User: The target is a cysteine-rich CPCC domain-containing protein from Spirosomataceae, possibly just one domain of it: MTKYTCPCCGYRTMDLGPGHYEICPVCFWEDDPIQKQNPNYDGGANKVSLRAGQQNFINFGACEEDMRVYTRPPNNEELRDVDWRQLN
The starting design is a 93-residue minibinder: MSEEDKKKLEKLFEEFEKAGIFEEIRELFPEIFEEEIEIRERIILIIVKKNGIPVTKELVKIKLKRLLRKLGDEHPEQREEVEKIIEKIEKIN

Computed backbone of the complex, before any changes:
């Protein structure tokens, strides 16, 4: 089964593909299509922008600090997408 | 398989309904309310299963607040009313 890449953490964790507001189990990012298209926009489903969420994941393992209690490491089937890049 | 989680989530949604939260959201966004709540219910059940965590009131509060932030940004004329609902949600124990 092909998993879609979480835009925040870069792991292949998503079942539903873009724009379905699925929550990534690894970083807890909610896949808001507006925030994906506008990476600096912090007014959507997530309290932070996509760009900020990517940096937060690097810094403490979750898209938002308050969500750390809900995250987990990727499992063996949730591979890092080799084409994924942190936004500049 | 997730029947226990589904029943617990239904009971939690009833608490927010009895608190008037769903009616306030429905009044502001009547055309999309039922669909948005159904989507959020499904997403909660998926993440609970994927992460092996319990269905909790706090998780429901997170998802409802995320929905409201999305709606307030999409409908700025309703932002003040949306923020009032968010504050009510934060006070629910």
How does it sit?

Expert: Every structure and binding outcome here is computed, not measured. The binder docks through its third and fourth helices. Its Ile43, Ile47, Leu59 and Ile62 cover a hydrophobic surface formed by target Ile23, Pro25, Phe28, Met67 and Tyr70. Binder Arg40, Lys63 and Arg66 all pair with target Glu30, while binder Lys50 pairs with target Asp15 and Glu22. This design is the initial baseline.

User: Would you expect the substitutions Asn51→Asp, Glu58→Arg and Arg66→Pro to loosen the binder's hold?

Expert: Yes, the predicted hold loosens greatly, with no reliable pose. In the baseline, Asn51 hydrogen-bonds to target Pro25, Tyr70 and Arg72, Glu58 grazes target Tyr70, and Arg66 pairs with target Glu30 and Glu64. Proline cannot form salt bridges and may kink helix 4, though it isn't tested alone.

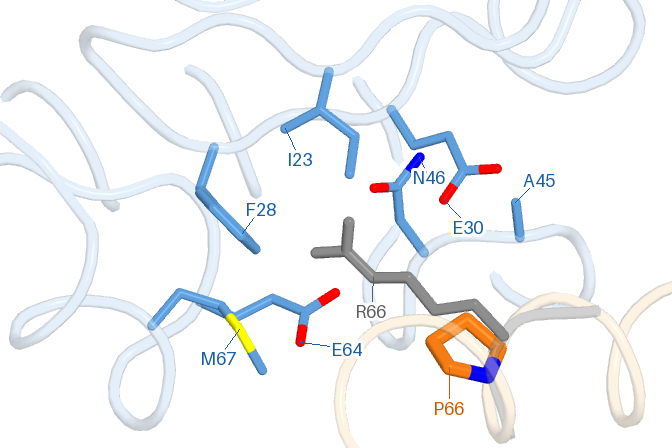
Arg66→Pro is overlaid on the baseline pose near target Phe28, Glu30 and Glu64, with the old side chain gray, the new one orange and target residues blue. Each close-up shows one of several predicted models, with close polar atoms joined by dashes; only those that persist from model to model count as bonds in the text.

User: Would you expect Ile43→Gln, Lys70→Arg and Asp73→Glu to destabilise the complex?

Expert: No, it is predicted to be far more stable, and this candidate becomes the baseline. In helix 3, residue 43 leaves target Ile23 and brushes Tyr21. In helix 4, Arg70 rests on target Tyr21 as lysine did, while the longer Glu73 keeps target Tyr41 and trades the contacts with Gly43 and Gly44 for Ile34, despite nearing the like-charged Asp32. Binder Ile53 gains target Tyr70, but other contacts lapse, so the gain's source is unclear.

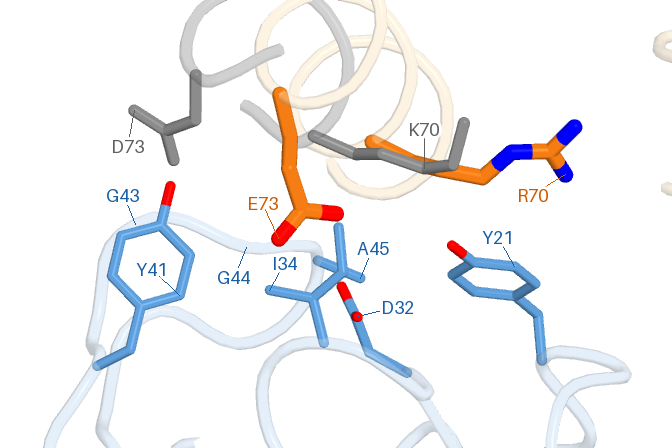
Asp73→Glu and Lys70→Arg are shown with target Tyr21, Asp32, Ile34 and Tyr41.

User: Hypothetically, would Asn51→Trp, Ile62→Met and Glu73→Leu make binding worse or better?

Expert: Far worse, by prediction, with no dependable placement. Asn51 sits at the end of helix 3 against target Pro25 and Arg72, where tryptophan may not fit. Ile62's contacts with target Met67 and Tyr70, and Glu73's with Ile34 and Tyr41, could also suffer.

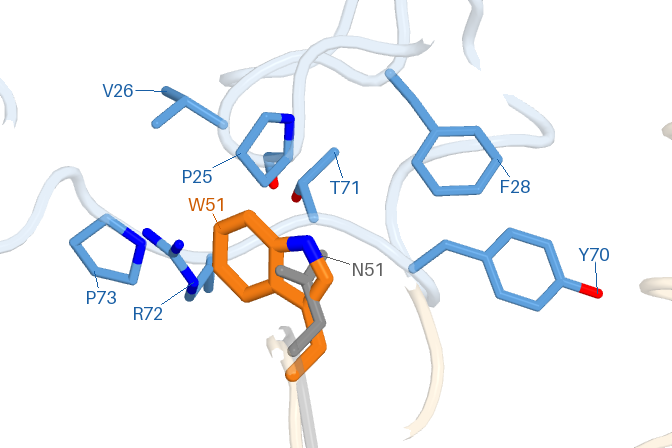
Asn51→Trp is overlaid on the baseline pose beside target Pro25, Tyr70 and Arg72.

User: Does the candidate with Ile47→Val, Lys50→Arg and Arg66→Ile bind more tightly than the baseline?

Expert: No, it is modelled as binding much less tightly, and its position is uncertain. Valine has less reach toward target Pro25 and Phe28, and Arg50 keeps the charge that pairs with target Asp15. Ile66 cannot pair with target Glu30 or Glu64, plausibly the costliest change.

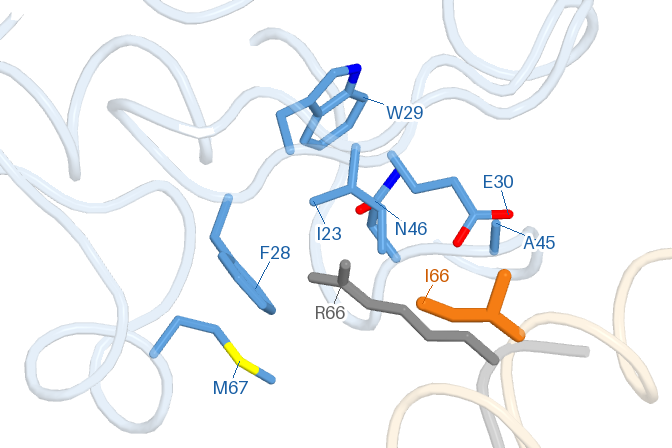
Arg66→Ile is shown with target Phe28, Glu30 and Asn46.

User: Which direction does affinity move with Gln43→Leu, Arg70→Leu and Glu73→Ile?

Expert: Predicted affinity falls sharply, and no clear pose emerges. The original residues touch target Tyr21, Ile34 and Tyr41, which might seem to invite hydrophobic partners. This edge may be too exposed to water to reward them.

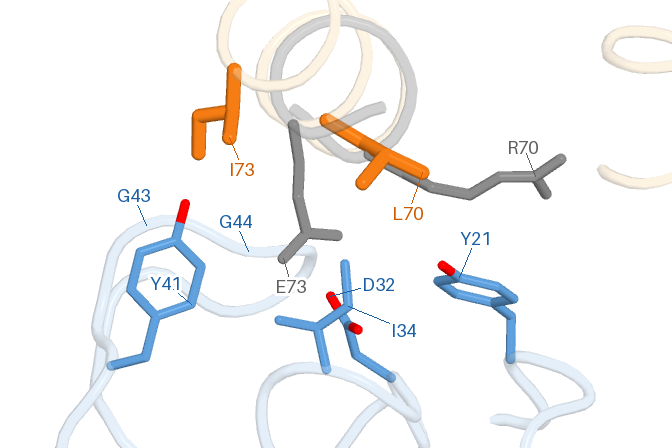
Glu73→Ile and Arg70→Leu appear beside target Tyr21, Ile34 and Tyr41.

User: Would Asn51→Glu, Arg66→Lys and Arg70→Gln loosen the hold?

Expert: Yes, greatly in the prediction, which finds no trustworthy docking. Lysine keeps Arg66's charge but lacks its broad hydrogen-bonding group, which binds the target's Phe28 backbone as well as its glutamates. Glu51 brings charge near target Pro25, and Gln70 offers target Tyr21 less surface. Any of these could contribute.

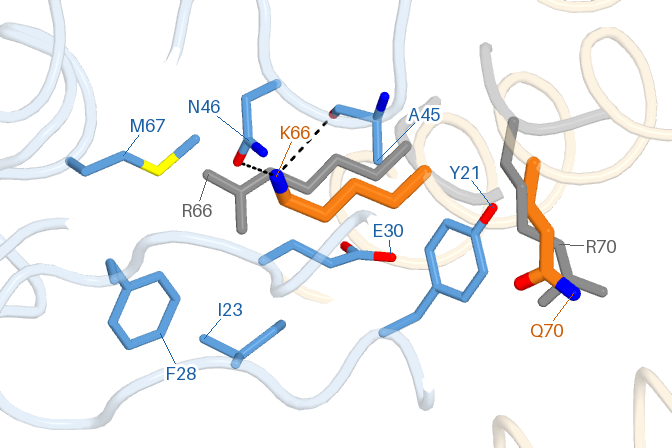
Arg66→Lys and Arg70→Gln are shown with target Tyr21, Phe28 and Glu30.

User: Would Asn51→Trp alone destabilise the complex?

Expert: Yes, the complex is predicted to be severely destabilised, with no settled arrangement. The space asparagine occupies between target Pro25, Tyr70 and Arg72 probably cannot take a large ring. This substitution could by itself explain the earlier tryptophan candidate's result.

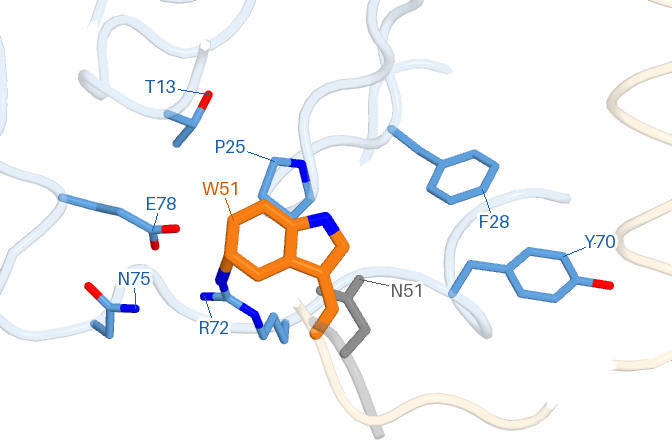
Asn51→Trp is shown among target Pro25, Tyr70 and Arg72.

User: Would Leu59→Ile, Ile62→Ser and Arg70→Ala make binding worse or better?

Expert: Computed binding is much worse, without a convincing pose. In helix 4, Leu59 and Ile62 together cover target Phe28, Met67 and Tyr70. Isoleucine reshapes that cover and serine shrinks it, while alanine removes the long side chain lying on target Tyr21. Lost packing is the likely cause.

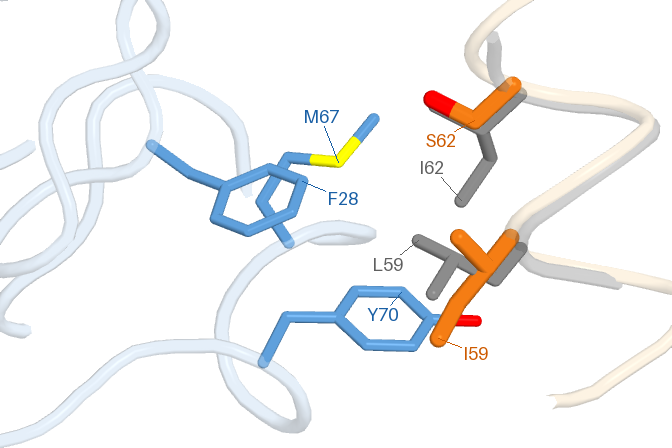
Ile62→Ser and Leu59→Ile are overlaid on the baseline pose by target Phe28, Met67 and Tyr70.

User: Does the candidate with Asn51→His, Ile62→His and Glu73→Trp bind more tightly?

Expert: No, far less tightly in the model, which cannot place it reliably. His51 puts a ring into the apparently narrow site by target Pro25, His62 brings polarity to target Met67 and Tyr70, and Trp73 adds bulk by target Ile34. Their effects can't be separated.

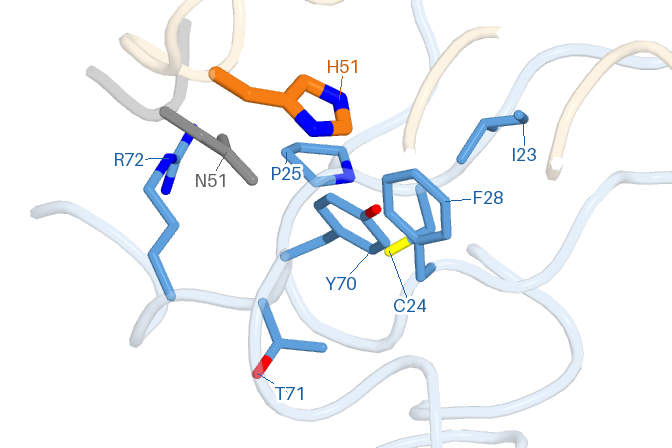
Asn51→His is shown with target Pro25, Tyr70 and Arg72.

User: Which way does affinity move with Gln43→Ile?

Expert: Downward, by prediction. Restoring the original isoleucine swaps a light touch on target Tyr21 for packing against target Ile23, so an added hydrophobic contact is not automatically a gain. Glutamine seems to suit this spot better and probably supplies part of the earlier improvement.

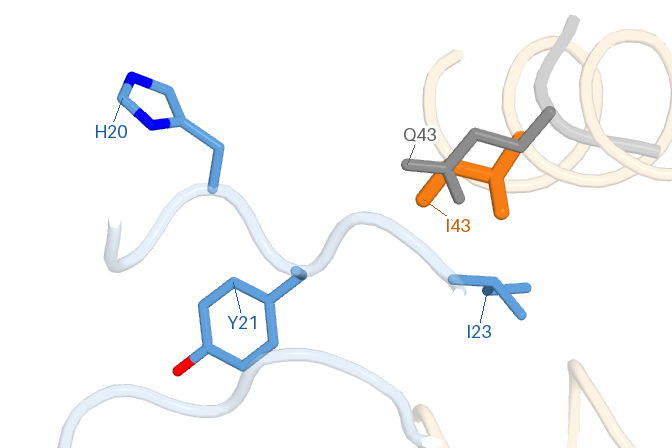
Gln43→Ile is shown near target His20, Tyr21 and Ile23.

User: Would you expect Lys63→Gln to loosen the hold?

Expert: No, the predicted hold tightens greatly, making this the new baseline. Lys63, in helix 4, lies on target Ile23 and forms a salt bridge with Glu30, whereas glutamine only skims them and Phe28. Meanwhile binder Gln43 gains a hydrogen bond to the target's Tyr21 backbone, and binder Ile47 regains target Ile23. With arginines already serving Glu30, removing a charge beside the hydrophobic surface may let helix 3 settle closer.

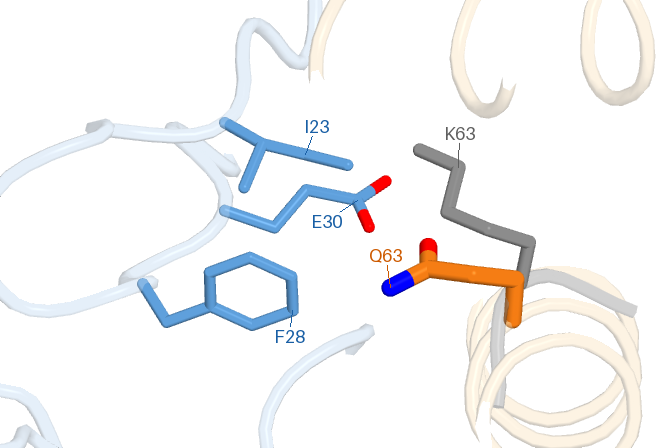
Lys63→Gln is shown with target Ile23, Phe28 and Glu30.

User: Would Lys50→Tyr, Ile62→Ala and Glu74→Tyr destabilise the complex?

Expert: Yes, predicted stability drops steeply. Tyr50 replaces salt bridges to target Asp15 and Glu22 with a hydrogen bond to Asp15. Ala62 loses target Tyr70 and scarcely reaches Met67, and binder Ile47 slips off target Ile23. Tyr74 keeps a hydrogen bond to target Tyr21 and adds packing there and on Ile34, apparently too little to compensate.

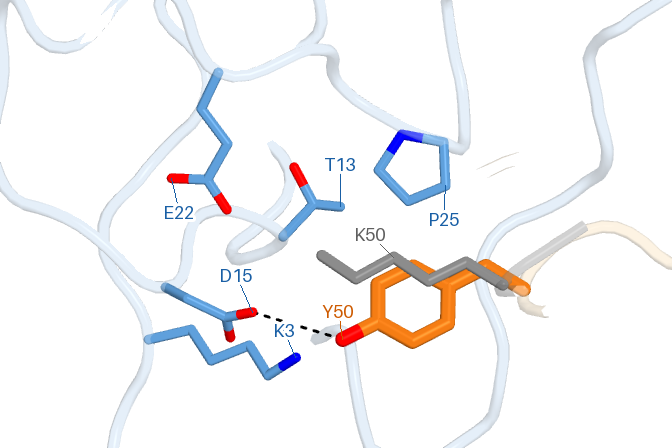
Lys50→Tyr is shown with target Asp15, Glu22 and Pro25.

User: Would Asn51→Val, Glu74→Arg and Gln78→Lys make binding worse or better?

Expert: Better, according to the prediction, and all three carry forward into the baseline. Val51 gives up asparagine's hydrogen bonds but nestles against target Pro25, Thr71 and Arg72, and binder Lys50 now also leans on Pro25. Arg74 loses the hydrogen bond to target Tyr21, and loop residue 78 has no lasting contact either way. Added positive charge may suit this acidic target, but no single substitution can be credited.

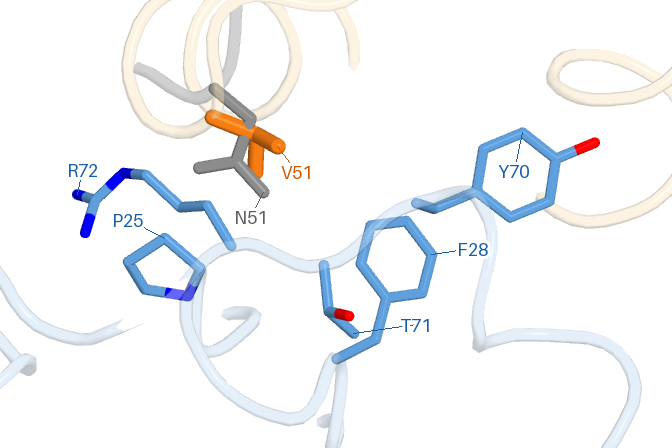
Asn51→Val is shown among target Pro25, Thr71 and Arg72.

User: Does the candidate with Glu4→Lys, Lys49→Glu and Arg79→Lys bind more tightly?

Expert: No, about as tightly by prediction, so the baseline stays. Binder residues 4 and 49 make no steady target contact. In helix 5, Arg79 hydrogen-bonds to target Tyr41 and the Gly43 backbone, which lysine merely grazes, suggesting these bonds are dispensable.

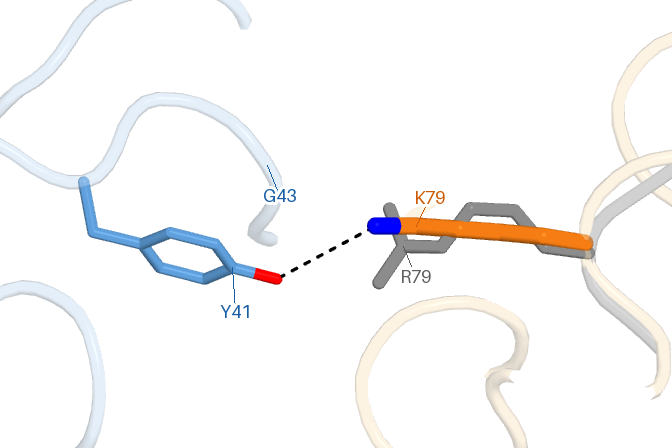
Arg79→Lys is shown beside target Tyr41 and Gly43.

User: Which direction does affinity move with Leu59→Lys?

Expert: Steeply downward in the prediction, leaving no credible pose. Leu59 sits against the rings of target Phe28 and Tyr70. Lysine would probably have to bury its charge there, and since nothing else changes, the loss traces to this position.

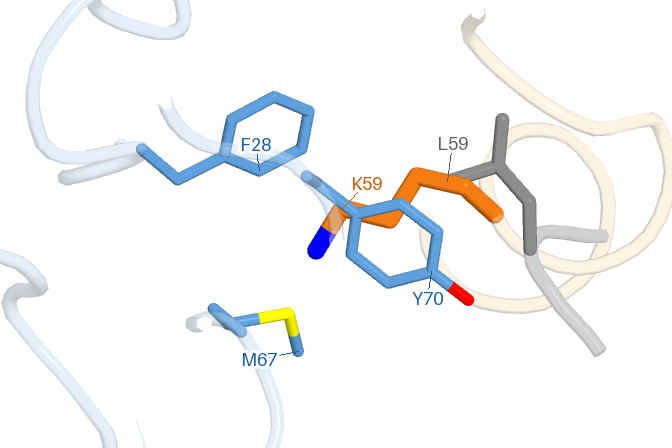
Leu59→Lys is shown with target Phe28, Met67 and Tyr70.

User: Would Gln43→Leu, Arg66→Glu and Arg74→Pro loosen the hold?

Expert: Yes, the modelled hold is far looser and the placement unresolved. Leu43 cannot make glutamine's hydrogen bond to target Tyr21, Glu66 should repel target Glu30 and Glu64, and Pro74 may distort helix 4. Each is a plausible cause.

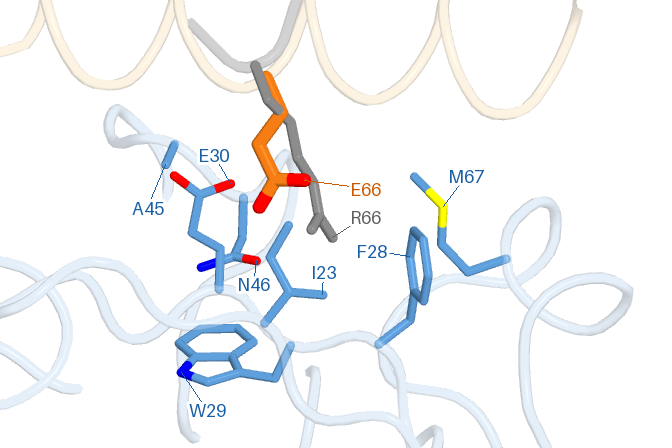
Arg66→Glu is overlaid on the baseline pose near target Phe28, Glu30 and Asn46.

User: Would Ile53→Met, Gln63→Met and Arg70→Tyr destabilise the complex?

Expert: No, predicted stability stays about the same, and the baseline is kept. Loop residue 53 still touches target Tyr70, Met63 packs more fully on target Ile23, and the binder's new tyrosine lies on target Tyr21 and Ala45. These positions seem tolerant, though the extra packing brings no net benefit.

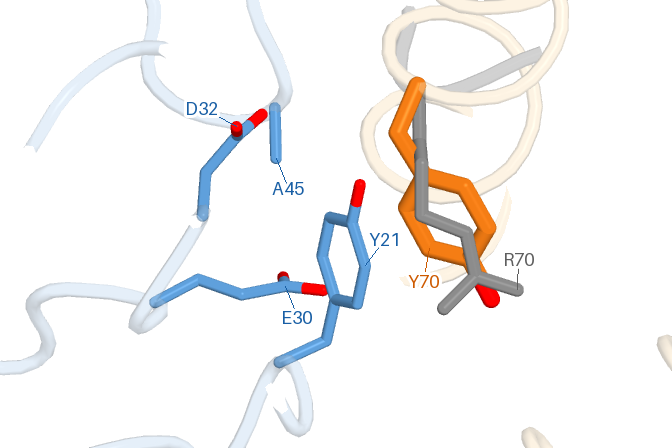
Arg70→Tyr is shown with target Tyr21 and Ala45.

User: Would Val51→Gly make binding worse or better?

Expert: Neither, by prediction, so valine stays. Glycine only brushes target Pro25 and Arg72, while binder Lys50 gains a hydrogen bond to the target's Thr13 backbone. Valine's packing thus looks optional, and avoiding bulk may matter more than filling this site.

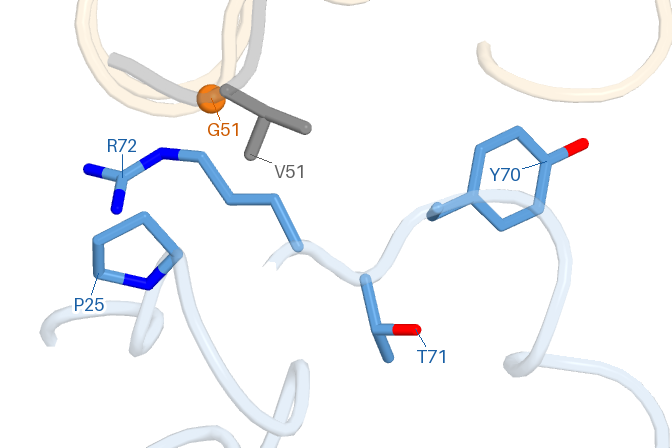
Val51→Gly is shown near target Pro25, Thr71 and Arg72.

User: Which design comes out best overall?

Expert: The one carrying Ile43→Gln, Asn51→Val, Lys63→Gln, Lys70→Arg, Asp73→Glu, Glu74→Arg and Gln78→Lys. It is predicted to bind far better than the start, with a well-defined interface.

Its sequence is: MSEEDKKKLEKLFEEFEKAGIFEEIRELFPEIFEEEIEIRERQILIIVKKVGIPVTKELVKIQLKRLLRRLGERHPEKREEVEKIIEKIEKIN

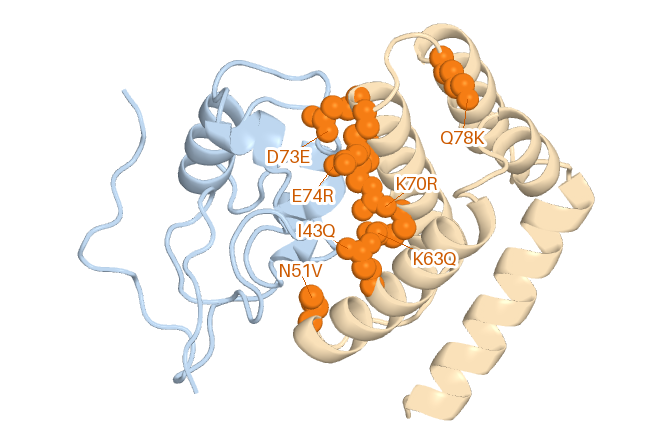
The whole final complex shows the target in pale blue, the binder in pale orange and the side chains that differ from the start as orange spheres.

User: What does this target want from a binder?

Expert: The predictions favor hydrophobic side chains at binder positions 47, 59 and 62, covering target Ile23, Pro25, Phe28, Met67 and Tyr70, with the clearest evidence for Leu59. Around them, they favor positive residues facing the target's acids: Arg40 at Glu30, Lys50 at Asp15 and Glu22, and Arg66 at Glu30 and Glu64. Every candidate replacing Arg66 fares much worse, although always with other substitutions present.

They also favor glutamine over isoleucine at binder position 43, an uncharged residue at 63 and a small one at 51. Arginine or tyrosine at 70 can cover target Tyr21. The things to avoid are charge at 59, bulk at 51 and, less certainly, shrinking 62 or putting proline in helix 4.